User: Which surface of the HigA family addiction module antidote protein from Chitinophagaceae does this nanobody cover?

Target: MKTANDITPTHIFHPGVVLGEEIEYRKLTRRSVAKDMGISATVLSEIISGRRNITTATAIKIESALGINALFFLNMQVRYEYYKAKEQMKKTAA

Starting nanobody: QVQLVESGGGLVQVGGSLRLSCVVSGSTLDYYEIGWYRQAPGKRREMVADIIGFALKVYAGSVKGRFTISRDNAKKTSYLQMNNVKPEDTGVYYCRLVLLDEYWGQGTQVTVSS

Predicted complex (target, then binder):
């Protein structure tokens, strides 16, 4: 019960989903957030849709624009990739 | 270090209400995932409700419409408001925090009686 390996998460979100919900919660537009991050609105939309991963550089830009500690999104990205990869390996190990 | 303390458990009649609290201490970060899981005797621990950051809430289908998760950042506390409780809601309720690592509280017992 002490280790993460004993309890599998019931939901695994791409961190872009969480970012999209947070922008909406703050009543901001994607366009304004992309401007504050120093990226294009297209790139931000790709992140929110889960088509583009959040890199360390992107996580720092999110912190600069929204005040959210960069480690939150970076760690969520890593956890997303880890559990997705584990799920894929279960399917191929059969 | 990081510690989670649940409270508010106890005996509640079918159809009644109960509010659970989870106080988070020892963390310097306040943007995280926090939620509630429960375990009935002989069953696996299951998700009840979760908040990711401040905005994204997730509920188990069996509690949707009856339970509400919230958090108070100033008090570093997460709440689970349990309304219209049913016998199947009986179990030990655990607070779970995901920051850099995963942390669990020791649990609080909820018993629904007829």
């Amino acid at each position: 019960m002490k280790t993460a390996n004993d309890i599998t998460p019931t939901h695994i979100f791409h961190p872009g989903v969480v970012l999209g919900e947070e922008i909406e919660y703050r009543k901001l537009t994607r366009r304004s957030v992309a401007k504050d991050m120093g990226i294009s609105a297209t790139v931000l939309s790709e992140i929110i849709s889960g088509r583009r991963n959040i890199t360390t550089a992107t996580a720092i830009k999110i912190e600069s624009a929204l005040g959210i500690n960069a480690l939150f999104f970076l760690n969520m990205q890593v956890r997303y990739e880890y559990y997705k990869a584990k799920e894929q390996m279960k399917k191929t190990a059969a | 270090q990081v510690q989670l303390v649940e409270s508010g458990g106890g005996l509640v009649q079918v159809g009644g209400s109960l509010r659970l609290s989870c106080v988070v201490s020892g963390s310097t970060l306040d943007y995280y995932e926090i939620g509630w899981y429960r375990q009935a005797p002989g069953k696996r621990r299951e998700m009840v409700a979760d908040i990711i950051g401040f905005a994204l809430k997730v509920y188990a289908g069996s509690v949707k419409g009856r339970f509400t998760i919230s958090r108070d950042n100033a008090k570093k506390t997460s709440y689970l408001q349990m309304n219209n409780v049913k016998p199947e809601d009986t179990g030990v309720y655990y607070c779970r925090l995901v920051l850099l690592d995963e942390y669990w509280g020791q649990g609080t017992q909820v018993t629904v009686s007829s």

Reply: It covers a largely helical face, where the target's Phe13, Val18, Leu71 and Phe72 offer hydrophobic surface beside Glu21, Glu22 and Tyr25, with loop residues such as Ile7, His11 and Asn69 around them. The complexes are modeled, so every structure and binding outcome here is a prediction, not a measurement. Numbering is sequential along each chain, with no antibody scheme.

User: Each mutant is built on the best design so far and compared with it. What does L29G do to the starting nanobody?

Reply: Computed binding is about the same, so the mutation is not kept. The binder's Leu29, in CDR1, rests against the target's Asn69, while glycine makes no lasting contact. That contact seems to contribute little.

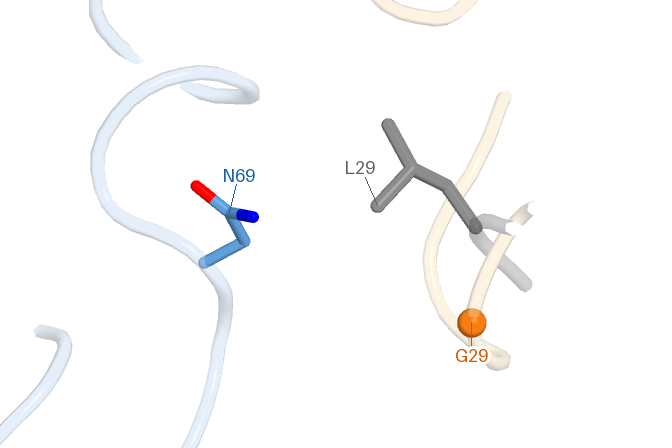
L29G beside the target's Asn69, with the old side chain gray, the new one orange and target residues blue. Each close-up shows one of several predicted models, with close polar atoms joined by dashes; the text goes by what most predictions agree on, which may be fewer bonds.

User: What about Y32M+D50R+I52M+L56K?

Reply: This mutant is predicted to bind far more weakly, with no reliable placement on the target. Originally, the binder's Tyr32 grazes the target's Phe72. In CDR2, Asp50 hydrogen-bonds to the target's His11, while Ile52 and Leu56 share its Phe13. New positive charges near that hydrophobic patch may be costly, but no mutation can be singled out.

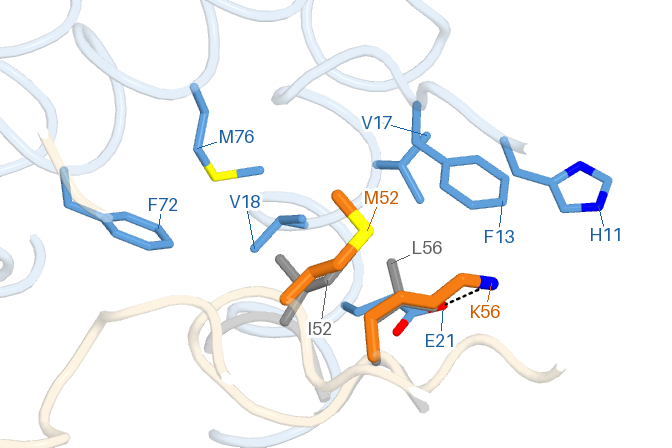
I52M and L56K near the target's Phe13, Val18 and Glu21.

User: And L100N, in CDR3?

Reply: Computed binding goes down. The binder's Leu100 lies against the target's Leu71, whereas asparagine only brushes the target's Asn75 and Arg79, and the nanobody shifts. A polar amide is probably a poor substitute in that leucine pairing.

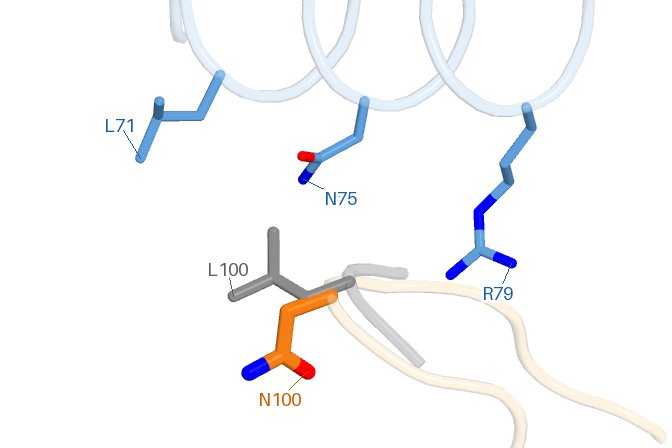
L100N with the target's Leu71, Asn75 and Arg79.

User: How does E33I+F54L+L56F+V58I fare?

Reply: It is inferior by the score. The binder's Leu54 adds the target's Glu22 to its Tyr25 contact, Phe56 gains the target's Val17 and Val18, and Ile58 keeps valine's partners. However, the binder loses Glu33's salt bridge to the target's Arg79 and Asp50's hydrogen bond to His11. Those polar losses may outweigh the extra packing.

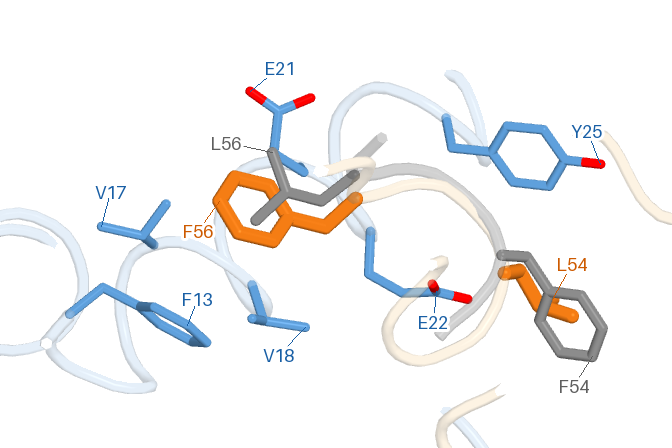
L56F and F54L near the target's Phe13, Val18, Glu22 and Tyr25.

User: What happens with L29F+Y31K+R96L+V98I?

Reply: Computed binding drops sharply, and no dependable complex emerges. The mutant gives up the binder's Tyr31, which hydrogen-bonds to the target's Glu22 and packs against its Ile68 and Phe72. Lysine might suit the glutamate but lacks a ring for that packing. The other mutations, at contacts with the target's Asn69, Pro9 and Arg79, could also contribute.

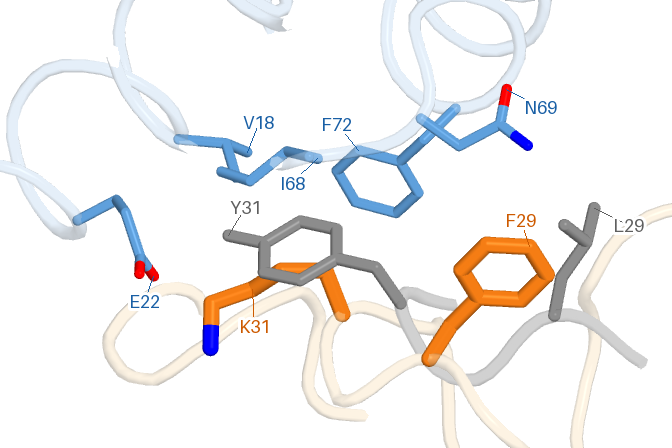
Y31K and L29F near the target's Glu22, Ile68, Asn69 and Phe72.

User: And L29F+E33P?

Reply: The pair is far inferior by the score, and its position on the target is uncertain. Proline removes the binder's salt bridge to the target's Arg79 and may distort CDR1. Its effect cannot be separated from putting phenylalanine where leucine meets the target's Asn69.

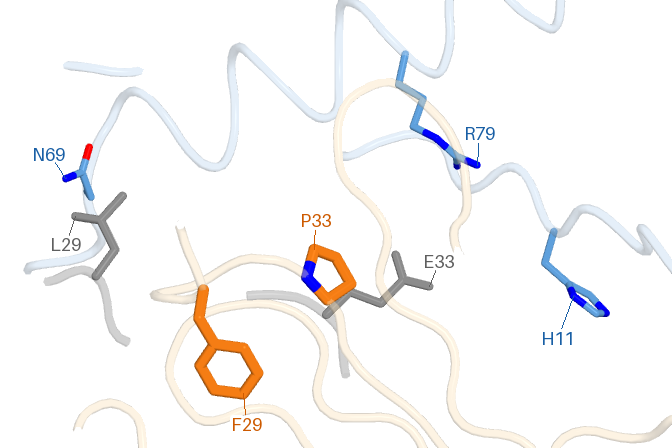
E33P and L29F with the target's His11, Asn69 and Arg79.

User: What does Y32F+L56I do?

Reply: It is predicted to bind more weakly. The binder's residue 32 still just grazes the target's Phe72, and Ile56 adds the target's Val18 to its Phe13 and Glu21 contacts. Elsewhere, the binder's Asp50 loses its hydrogen bond to His11, which may explain the decline.

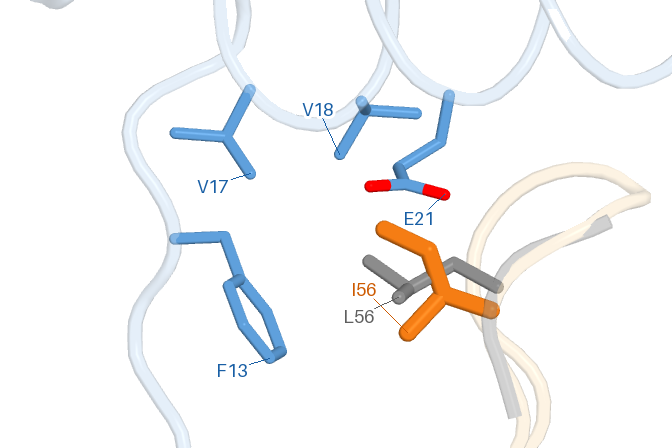
L56I among the target's Phe13, Val17, Val18 and Glu21.

User: How about L29D+L100I?

Reply: Computed binding goes up, making this the best design so far. The binder's Asp29 turns simple packing on the target's Asn69 into a hydrogen bond, and Ile100 preserves the hydrophobic contact with its Leu71. The binder's Val98 eases away from the target's Arg79. The new bond may help, though neither mutation is tested alone.

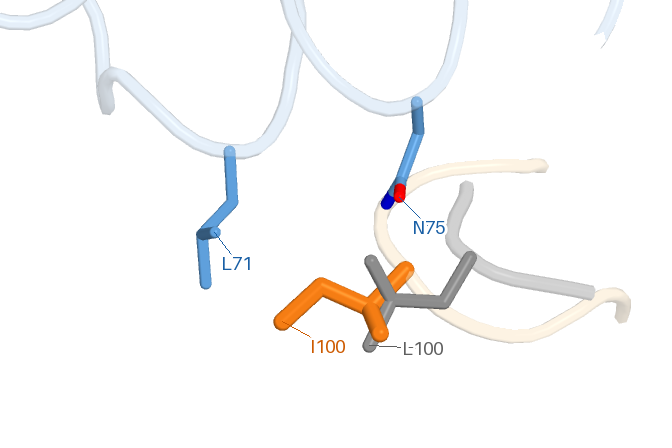
L100I beside the target's Leu71 and Asn75.

User: What about F54N, in CDR2?

Reply: This mutant is predicted to bind more tightly, and the mutation is carried forward. Like phenylalanine, the binder's Asn54 lies against the target's Tyr25, but it also hydrogen-bonds to the target's Glu22. An amide plausibly suits this partly polar spot. A close approach between the binder's Arg96 and the target's Arg79 also disappears, perhaps easing repulsion.

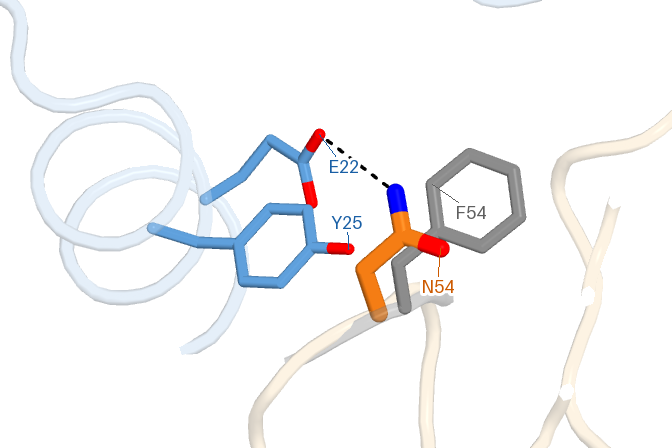
F54N with the target's Glu22 and Tyr25.

User: And Y31L+N54Y+L56W+V98T?

Reply: Computed binding falls steeply, with no convincing pose. The binder's Tyr31 and Asn54, both hydrogen-bonded to the target's Glu22, are replaced together, and tryptophan may crowd the space Leu56 fills beside the target's Phe13. The binder's Val98 has only a marginal contact to lose. The individual costs are unknown.

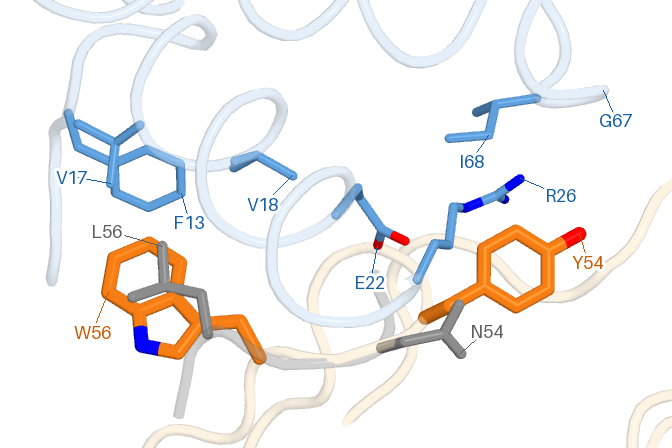
L56W and N54Y near the target's Phe13, Val18, Glu22 and Arg26.

User: How does D29Y+E33T+I52L+E102S fare?

Reply: It is superior by the score and becomes the best design so far. The binder's Leu52 keeps the target's Phe13 and Val18 and also reaches Met76. Tyr29 packs against the target's Asn69 in place of the hydrogen bond, Thr33 replaces an already marginal glutamate, and residue 102 makes no steady contact either way. The nanobody shifts, and its Asp50 leaves the target's His11, so that bond is evidently dispensable here. Broader hydrophobic packing may help, but the credit belongs to the set.

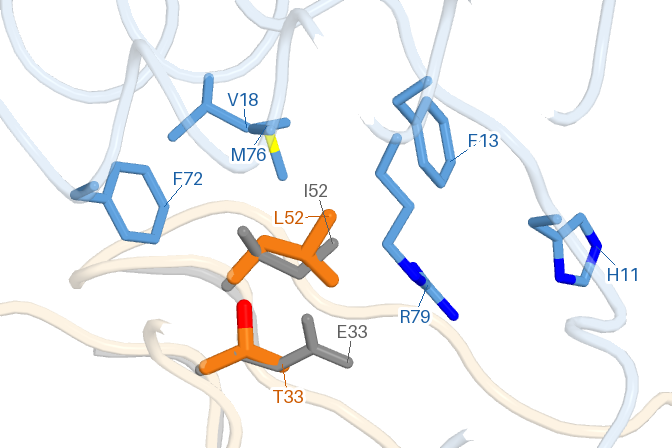
I52L and E33T near the target's Phe13, Val18, Phe72 and Met76.

User: What does Y31V do?

Reply: The mutant is predicted to bind more weakly. Valine still touches the target's Ile68 and Phe72 but loses tyrosine's packing and hydrogen bond with Glu22. New hydrogen bonds, from the binder's Asn54 backbone to that glutamate and from its Asn73 to the target's Tyr25, apparently fail to compensate.

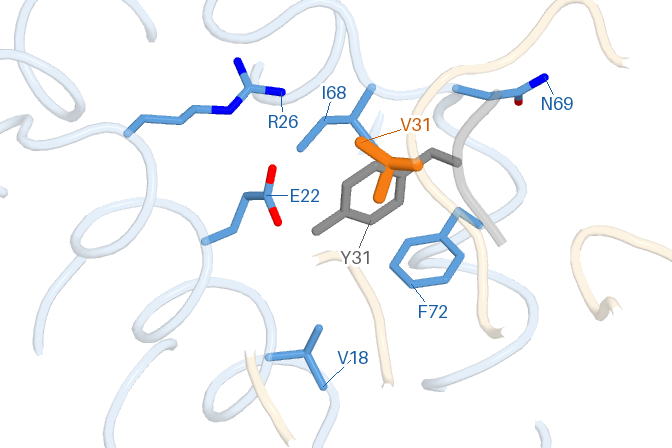
Y31V with the target's Glu22, Ile68 and Phe72.

User: And Y31G?

Reply: Computed binding goes down. Glycine only skims the target's Glu22, Ile68 and Phe72, and the binder's Tyr29 and Leu52 lose the target's Asn69 and Met76, although the Asn54 backbone bond appears again. Together with valine, this suggests that tyrosine's ring and hydroxyl help by spanning hydrophobic and acidic partners.

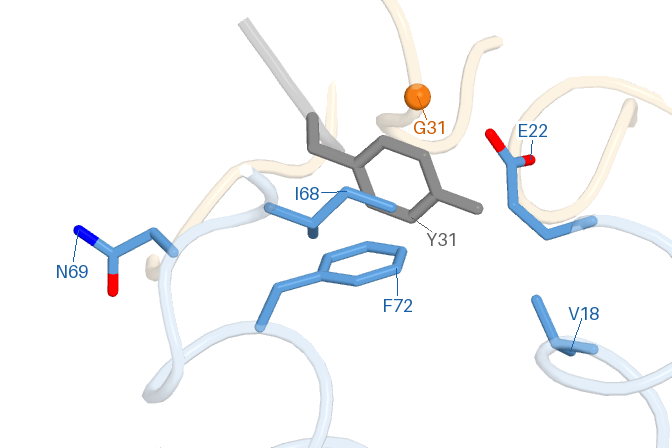
Y31G near the target's Glu22, Ile68, Asn69 and Phe72.

User: What about Y31W+L56I+L99R+S102H?

Reply: It is far inferior by the score, with no well-defined complex. Tryptophan lacks the hydroxyl that the binder's Tyr31 offers the target's Glu22, and arginine puts a charge where the binder's Leu99 packs against the target's Phe72. Either could hurt, and the other two mutations cannot be excluded.

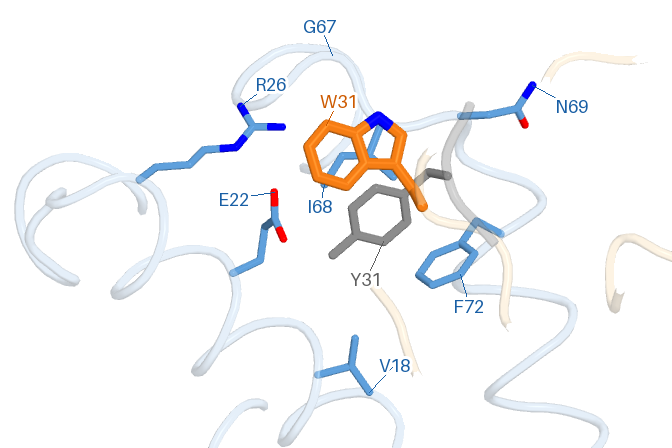
Y31W among the target's Glu22, Arg26, Ile68 and Phe72.

User: How does T33D+N54H do?

Reply: It is predicted to bind much more weakly. The binder's His54 keeps asparagine's contacts, including the bond to the target's Glu22. Asp33 presses closer than threonine to the target's Phe72, the binder's Tyr31 gains the target's Phe73, and Leu52 loses Met76. A carboxylate against a hydrophobic ring may be unfavorable, but the contacts do not clearly explain so large a drop.

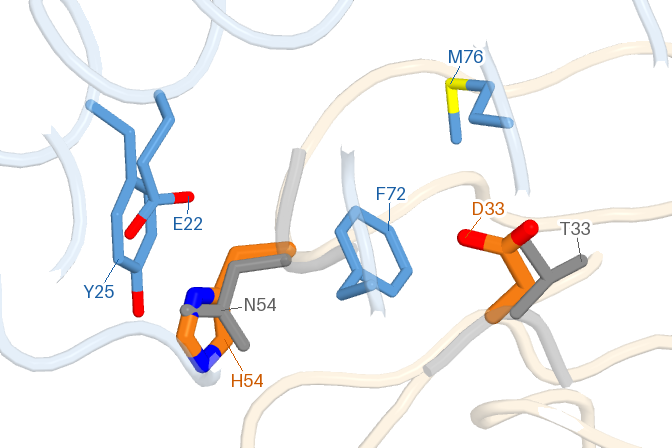
N54H and T33D with the target's Glu22, Tyr25, Phe72 and Met76.

User: And D101E, in CDR3?

Reply: Computed binding is essentially unchanged, and the mutation is not kept. Neither side chain holds a contact with the target, and the charge stays the same.

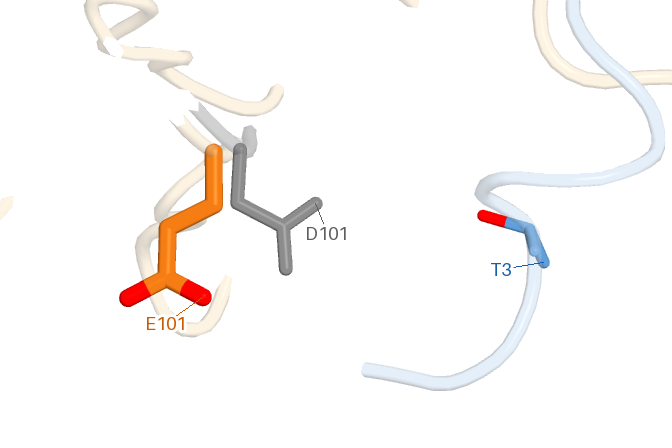
D101E with the target's Thr3.

User: What happens with Y32R?

Reply: Computed binding goes down a long way. Arginine grazes the target's Phe72 just as tyrosine does, but its neighbors change. The binder's Tyr31 trades its hydrogen bond with the target's Glu22 for one with Arg26, and Tyr29 leaves the target's Asn69. Tyr32 may therefore matter by holding CDR1 in shape.

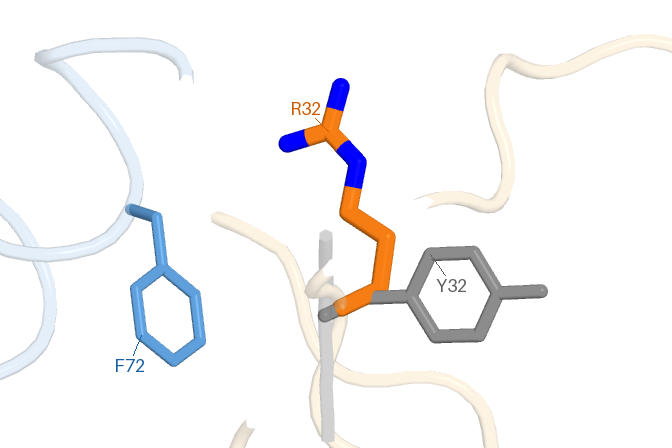
Y32R beside the target's Phe72.

User: Which design is best overall?

Reply: The one carrying L29Y+E33T+I52L+F54N+L100I+E102S relative to the start. It is predicted to bind far more tightly than the starting nanobody, and its interface is modeled with confidence.

Final nanobody: QVQLVESGGGLVQVGGSLRLSCVVSGSTYDYYTIGWYRQAPGKRREMVADILGNALKVYAGSVKGRFTISRDNAKKTSYLQMNNVKPEDTGVYYCRLVLIDSYWGQGTQVTVSS

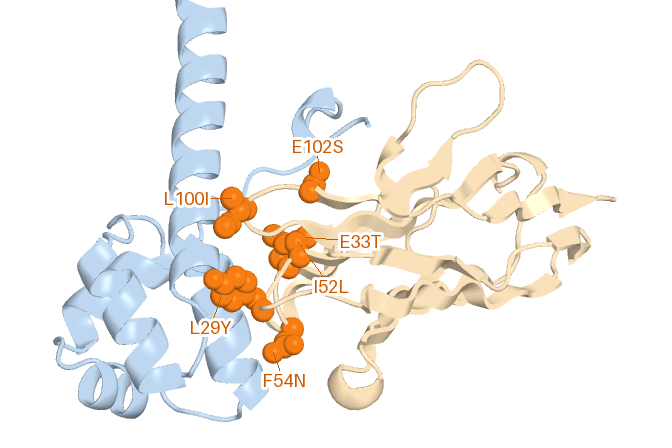
The whole final complex, with the target pale blue, the binder pale orange and side chains that differ from the start as orange spheres.

User: So what does this target want from a binder?

Reply: The predictions favor hydrophobic coverage combined with hydrogen bonds to the target's Glu22. The clearest preferences are the binder's Tyr31, which bonds to that glutamate while covering the target's Ile68 and Phe72, and Asn54, which bonds to it beside the target's Tyr25.

Around them, the best design uses aliphatic side chains. The binder's Leu52, Leu56 and Val58 surround the target's Phe13, Ala55 meets its Glu21 and Tyr25, and Leu99 covers its Phe72. The binder's framework residues Tyr37, Arg45 and Trp104 pack against the target's Ile7. Binder positions 29 and 101 appear more tolerant.

The predictions argue against shrinking the binder's Tyr31, placing arginine at 32 or putting asparagine at 100. Less certainly, since the evidence comes from combined mutations, they also disfavor new charges against the target's Phe13 and Phe72.